Researcher: The target is the HTH-type transcriptional repressor CzrA from Anaerococcus: MEKSFENVSNNDLFDLANLFKVFSDSTRIRILFSLFDYEKNVNTISKELNLSQSAISHQLRYLKDSNLVKSQRDGQAMIYALSDRHVKFIIKLGLEHLYEDR

The starting minibinder is: NNFAAGMSPEEIRQLREAAAEFKRMLRRWIRRHGPNVDPDDEELIDELEMAREYLALFSALQRELDAQ

Structure prediction before any mutation:
């Protein structure tokens, strides 16, 4: 995605604001961090976070609607990943910040 | 059109704070990784480009929020 620095759109600002709404929810942030390393299905995320599959599925639908994760079918299962390299970079920055405070 | 319409004052304050914090984190990141970048380190070069793009986006967000 190539953007002119001179003409940031209202859609870009809206997407950025939605990202921060997600960061205010600890479950959503934990899911995003879980997806940082590689794509995963609901069962794997559920086990990693010790949350029910239904709770994880619900949050993944929200994150997908917010354009923060993407999904693809792998046989009978859905596999989820961070939506693009830009989302991955901002998540990486947030993780580095947390480690700096330790 | 006001993208902040429908946001509470508390939500606007939190977003303004978050934008400022991410700008500070991005500037620190660029300062740490930008000098003497290895031209063969394609991943770092890409990350530096994204960091500058995000810095521009957060700066635009702050200007928009300050106009509220």
């Amino acid at each position: 995605m190539e953007k002119s620095f001179e003409n940031v759109s209202n859609n870009d600002l809206f997407d950025l604001a939605n990202l921060f709404k997600v960061f205010s929810d600890s479950t959503r942030i934990r899911i995003l961090f879980s997806l940082f390393d590689y794509e995963k299905n609901v069962n794997t995320i559920s086990k990693e976070l010790n949350l029910s599959q239904s709770a994880i599925s619900h949050q993944l639908r929200y994150l997908k609607d917010s354009n923060l994760v993407k999904s693809q079918r792998d046989g009978q299962a859905m596999i989820y990943a961070l939506s693009d390299r830009h989302v991955k970079f901002i998540i990486k920055l947030g993780l580095e910040h947390l480690y700096e405070d330790r | 059109n006001n993208f902040a319409a429908g946001m509470s004052p508390e939500e606007i304050r939190q977003l303004r704070e978050a934008a400022a914090e991410f700008k500070r984190m991005l500037r620190r990141w660029i300062r740490r990784h930008g000098p003497n970048v290895d031209p063969d380190d394609e991943e770092l070069i890409d990350e530096l480009e994204m960091a500058r793009e995000y810095l521009a986006l957060f700066s635009a967000l702050q200007r928009e929020l300050d106009a509220q």

Modeller: All structures and binding changes here are computed, not measured, and reflect how a structure prediction model rates each variant's interface.

Researcher: The first trial gives the binder leucine in place of Phe3, aspartate in place of Glu21 and methionine in place of Phe58. What happens?

Modeller: Predicted affinity is about the same, so the starting design remains the baseline. Leu3 keeps the target's Leu13 and adds its Val8 and Ser9, while Met58 still covers target Leu16 and Phe20. The shorter Asp21 loses a hydrogen bond to target His97. Gains and losses may cancel.

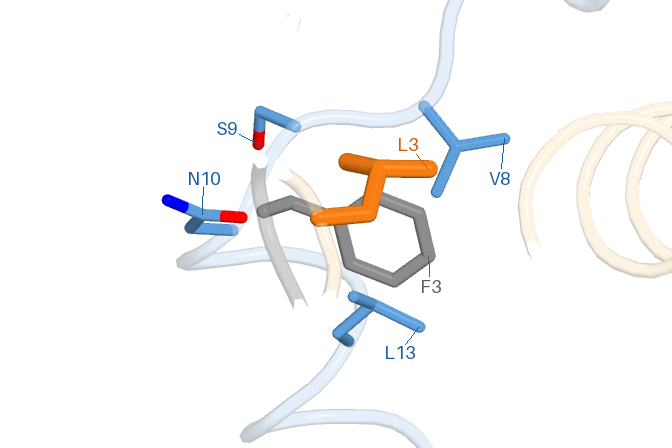
Leucine (orange) in place of Phe3 (gray, overlaid on the new pose), with target Val8, Ser9, Asn10 and Leu13 (blue). Each close-up shows one of several predicted models, with close polar atoms joined by dashes; the description keeps to bonds found in a majority of the models.

Researcher: And valine in place of Ala60?

Modeller: The modelled interaction hardly changes, and alanine stays. Valine reaches target Leu13 as well as Val8, but without evident benefit.

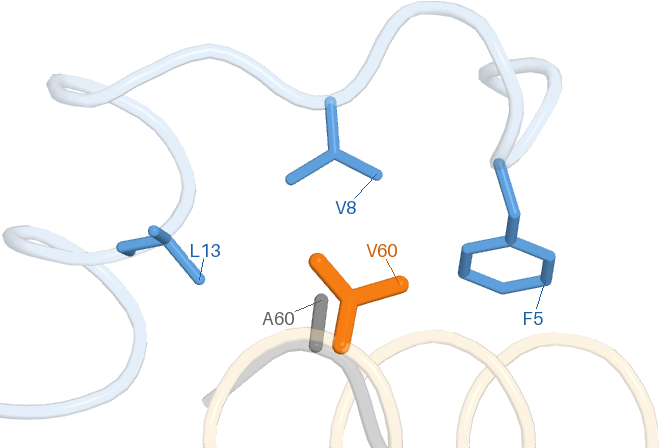
Valine in place of Ala60, with target Phe5, Val8 and Leu13.

Researcher: What about phenylalanine in place of Trp29?

Modeller: It is a comparable predicted binder and is not adopted. Either ring lies against target Phe89 and Leu93, so tryptophan's hydrogen bond to target Glu96 seems dispensable.

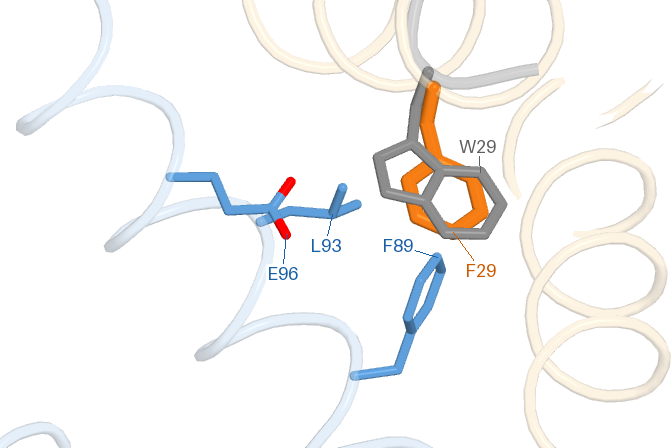
Phenylalanine in place of Trp29, with target Phe89, Leu93 and Glu96.

Researcher: Tyrosine in place of Met25, histidine in place of Arg32 and asparagine in place of Glu47?

Modeller: These are expected to reduce affinity sharply and are discarded. The variant has no reliable placement. In the baseline, Met25 meets target Leu93 and His97, while Arg32 and Glu47 form salt bridges with target Glu100 and Lys92. Added bulk or lost charges could be responsible.

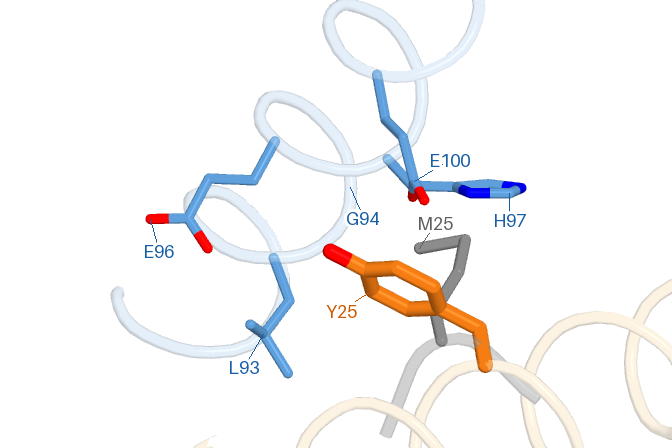
Tyrosine in place of Met25, with target Leu93, Glu96 and His97.

Researcher: How about leucine in place of Glu21, methionine in place of Glu53 and lysine in place of Leu57?

Modeller: The modelled interaction gets stronger, making this the baseline. Lys57 keeps leucine's contacts with target Val8 and Asp12 and adds a salt bridge to that aspartate. Met53 settles against target Phe5, whereas Leu21 gives up the hydrogen bond to target His97. No substitution can be credited alone.

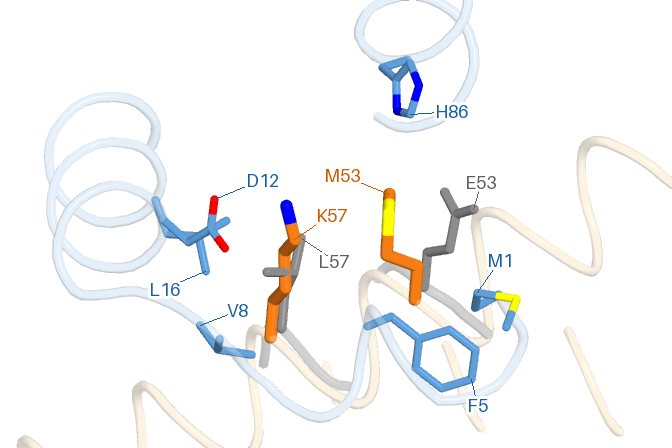
Lysine in place of Leu57 and methionine in place of Glu53, with target Phe5, Val8 and Asp12.

Researcher: Histidine in place of Asn1?

Modeller: Expected affinity stays level, and the baseline stands. Both residues, at the binder's tip, only graze target Asn10.

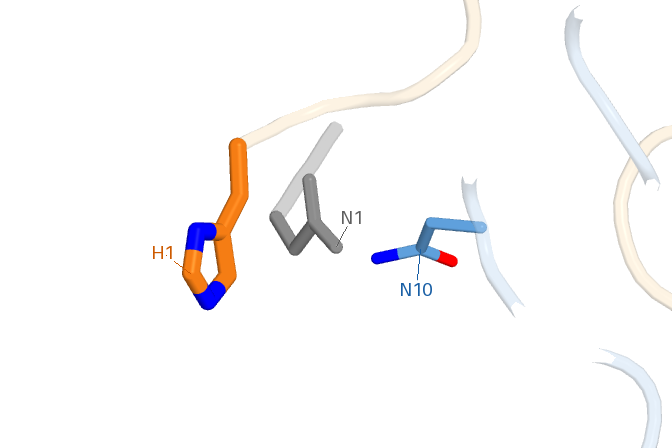
Histidine in place of Asn1, with target Asn10.

Researcher: What follows from methionine in place of Trp29, tryptophan in place of Asp46 and tyrosine in place of Met50?

Modeller: A far poorer predicted binder, which is dropped. Its position on the target is uncertain. The substitutions remove a ring from target Phe89 and Leu93, remove the charge paired with target Arg85, and enlarge a side chain beside target His86. Crowding is plausible but unproven.

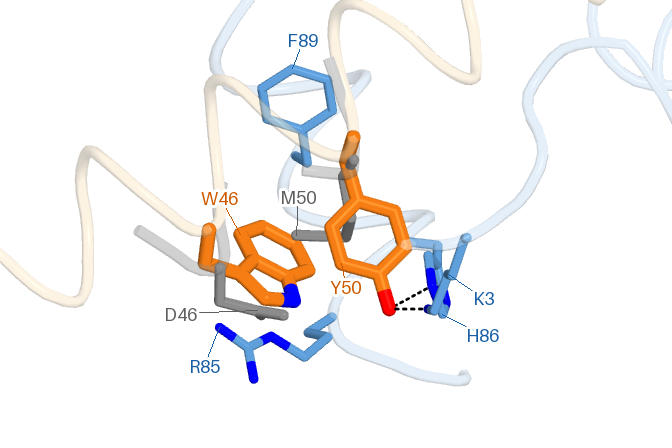
Tyrosine in place of Met50 and tryptophan in place of Asp46, with target Arg85, His86 and Phe89.

Researcher: Serine in place of Asn1, phenylalanine in place of Leu26 and glycine in place of Glu47?

Modeller: The modelled interaction gets much weaker, so none is kept. Ser1 gains a hydrogen bond to target Asn10, and Phe26 retains target Phe89 and Leu93. However, Gly47 loses the salt bridge to target Lys92, and binder Phe22 leaves Leu93. Glycine may also loosen the second helix.

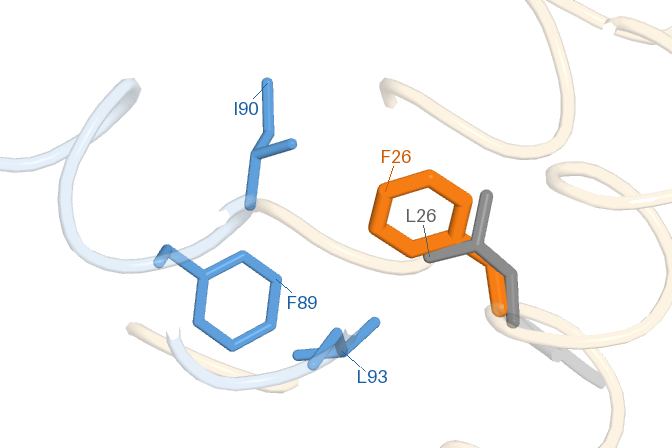
Phenylalanine in place of Leu26, with target Phe89, Ile90 and Leu93.

Researcher: And lysine in place of Arg32?

Modeller: Predicted binding is essentially unchanged, and arginine stays. Lysine preserves the salt bridge to target Glu100, suggesting that either positive side chain serves.

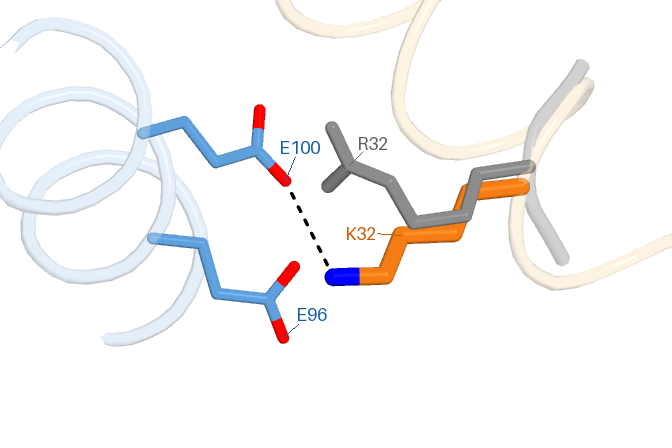
Lysine in place of Arg32, with target Glu96 and Glu100.

Researcher: What of lysine in place of Gln14, arginine in place of His33 and methionine in place of Leu61?

Modeller: Together they are expected to enhance affinity, and they join the baseline. Arg33 turns a hydrogen bond with target Glu96 into a salt bridge. Flexible Met61 keeps the target's Leu13, Leu16 and Phe20 and adds its Ala17. Either could help, while Lys14 makes no lasting contact.

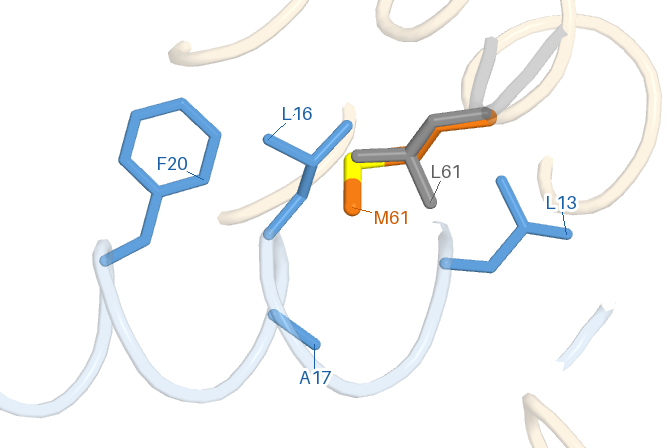
Methionine in place of Leu61, with target Leu13, Leu16, Ala17 and Phe20.

Researcher: Methionine in place of Leu15, isoleucine in place of Arg28 and aspartate in place of Met61?

Modeller: This is a much poorer predicted binder, and the baseline holds. No dependable complex emerges, but aspartate would put a charge into the hydrophobic patch around target Leu16, and isoleucine cannot keep arginine's salt bridge to target Glu100.

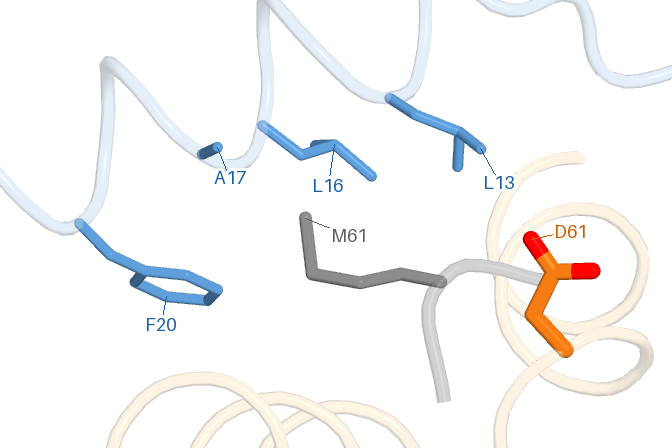
Aspartate in place of Met61, overlaid on the earlier pose, with target Leu13, Leu16, Ala17 and Phe20.

Researcher: Histidine in place of Ala56?

Modeller: That gives a better predicted binder and a new baseline. Alanine only brushes target Val8, whereas histidine rests against target Phe5 and hydrogen-bonds to the backbone of target Glu6. A polar ring apparently suits this loop by offering both interactions.

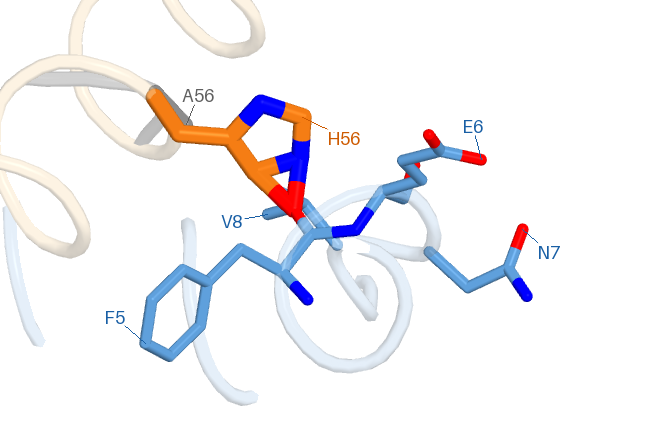
Histidine in place of Ala56, with target Phe5, Glu6 and Val8.

Researcher: How about arginine in place of Glu49, glycine in place of Lys57 and glutamine in place of Ala60?

Modeller: They are expected to reduce affinity greatly and are set aside. Gly57 loses the salt bridge to target Asp12, Gln60 trades target Val8 for Leu13, and Arg49 finds no stable partner. Binder His56 also loses its hydrogen bond, so the hold on the target's loop probably suffers.

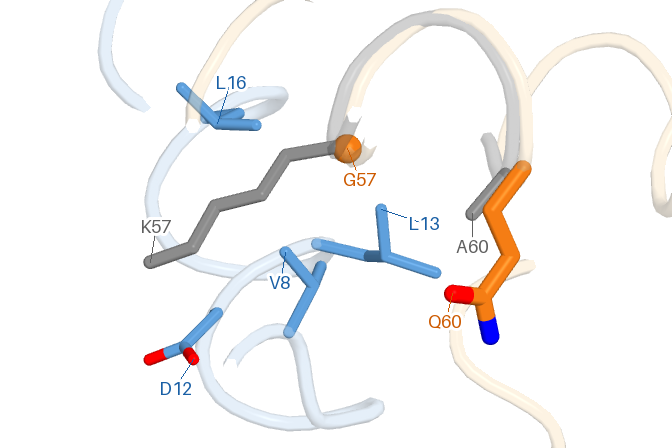
Glycine in place of Lys57 and glutamine in place of Ala60, with target Val8, Asp12 and Leu13.

Researcher: And leucine in place of Ala19?

Modeller: The modelled interaction gets far weaker, so alanine stays. Leucine presses against target Phe20, which alanine scarcely reaches. Other contacts appear too, but binder Met61 loses Phe20 and binder Glu47 packs less against target Lys92. The contacts don't clearly explain so large a drop; perhaps the bulk shifts the helices.

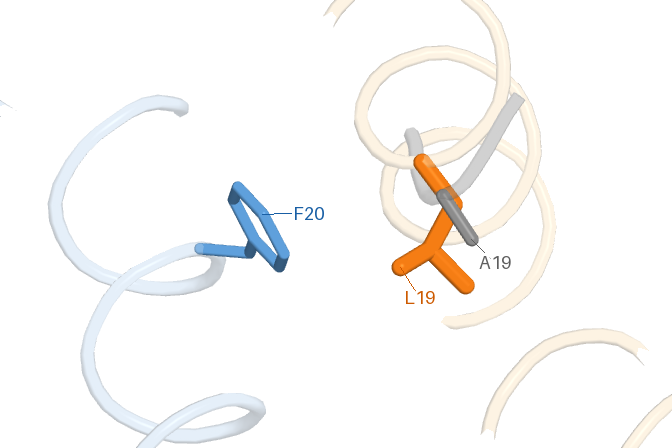
Leucine in place of Ala19, with target Phe20.

Researcher: What about methionine in place of Leu15 on its own?

Modeller: Predicted affinity is similar, and leucine is retained. Methionine keeps target Ala17 and Phe20 and adds Lys21. This suggests that its earlier companions, Ile28 or Asp61, caused that trial's loss.

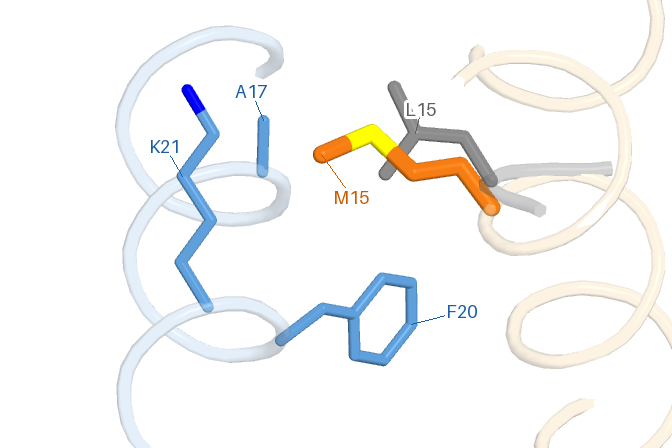
Methionine in place of Leu15, with target Ala17, Phe20 and Lys21.

Researcher: Leucine in place of Phe22, isoleucine in place of Tyr54 and tyrosine in place of Lys57?

Modeller: The result is a far poorer predicted binder, which is not kept. Leu22 no longer reaches target Phe23 or Leu93, Ile54 loses target Leu16 and the hydrogen bond to target His86, and Tyr57 cannot form the salt bridge to target Asp12. Any of these could contribute.

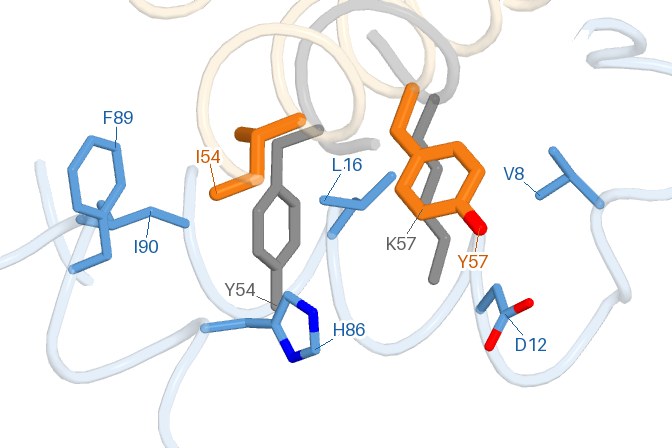
Isoleucine in place of Tyr54 and tyrosine in place of Lys57, with target Asp12, Leu16, His86 and Phe89.

Researcher: And tyrosine in place of Ala18?

Modeller: It is expected to enhance affinity and enters the baseline. Both residues touch target Phe20, but a ring probably covers it more fully. Binder Lys14 now meets Phe20 too, while the binder's Phe22, Phe58 and Met61 lose it, so the gain is not simply extra contacts.

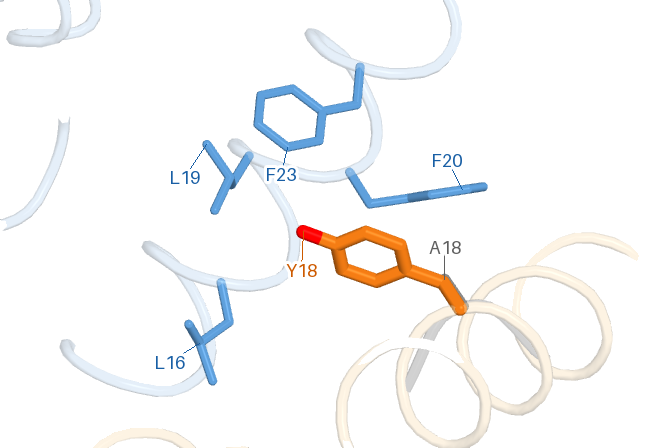
Tyrosine in place of Ala18, with target Leu16, Leu19, Phe20 and Phe23.

Researcher: Serine in place of Phe3, leucine in place of Lys14 and glutamate in place of Tyr18?

Modeller: The modelled interaction weakens greatly, and the baseline stands. Ser3 loses the target's Leu13, Phe14 and Ala17, and Leu14 leaves target Phe20. Glu18 still touches that ring, though its charge probably suits it poorly. Binder Met53 and His56 also lose contacts.

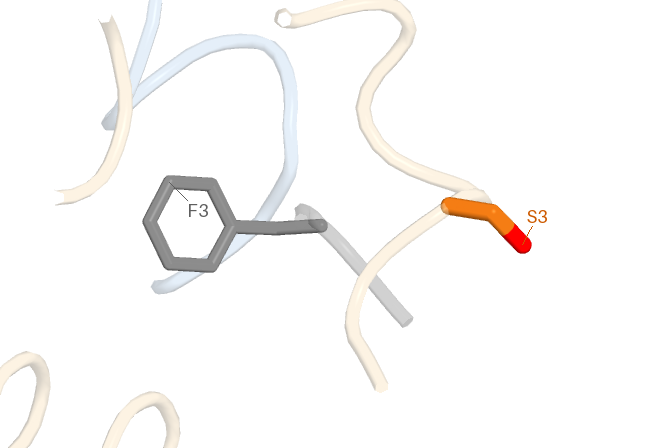
Serine in place of Phe3, with the old binder overlaid on the new pose.

Researcher: Which design comes out best?

Modeller: The one carrying Lys14, Tyr18, Leu21, Arg33, Met53, His56, Lys57 and Met61. It is a far better predicted binder than the start, with a confidently modelled interface: NNFAAGMSPEEIRKLREYAALFKRMLRRWIRRRGPNVDPDDEELIDELEMARMYLHKFSAMQRELDAQ

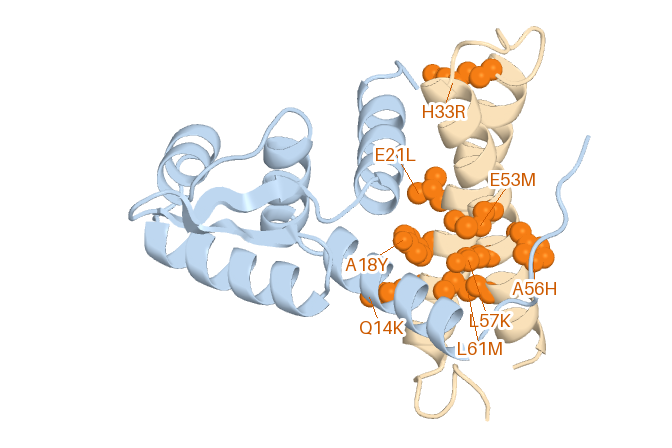
The final complex, with the target pale blue, the binder pale orange and substituted side chains as orange spheres.

Researcher: What does this target want from a binder?

Modeller: The predictions favor hydrophobic coverage of two patches. Binder Phe3, Leu15, Tyr18, Phe58 and Met61 cover the target helix from Leu13 to Phe20. Binder Phe22, Met25, Leu26, Met50, Tyr54 and an aromatic residue at 29 cover the target from His86 to Leu93. Met53 and the polar ring of His56 engage the loop around target Phe5.

Around these, they favor complementary charges: positive at binder positions 32, 33 and 57, facing target Glu100, Glu96 and Asp12, and negative at 46 and 47, facing target Arg85 and Lys92. Only His56 and Tyr18 are shown to improve predicted binding individually.

They favor keeping binder position 19 small. Less certainly, because these substitutions come in groups, they argue against acids at 18 or 61, glycine at 47 or 57, large rings at 25, 46 or 50, serine at 3, and losing the rings at 22 and 54.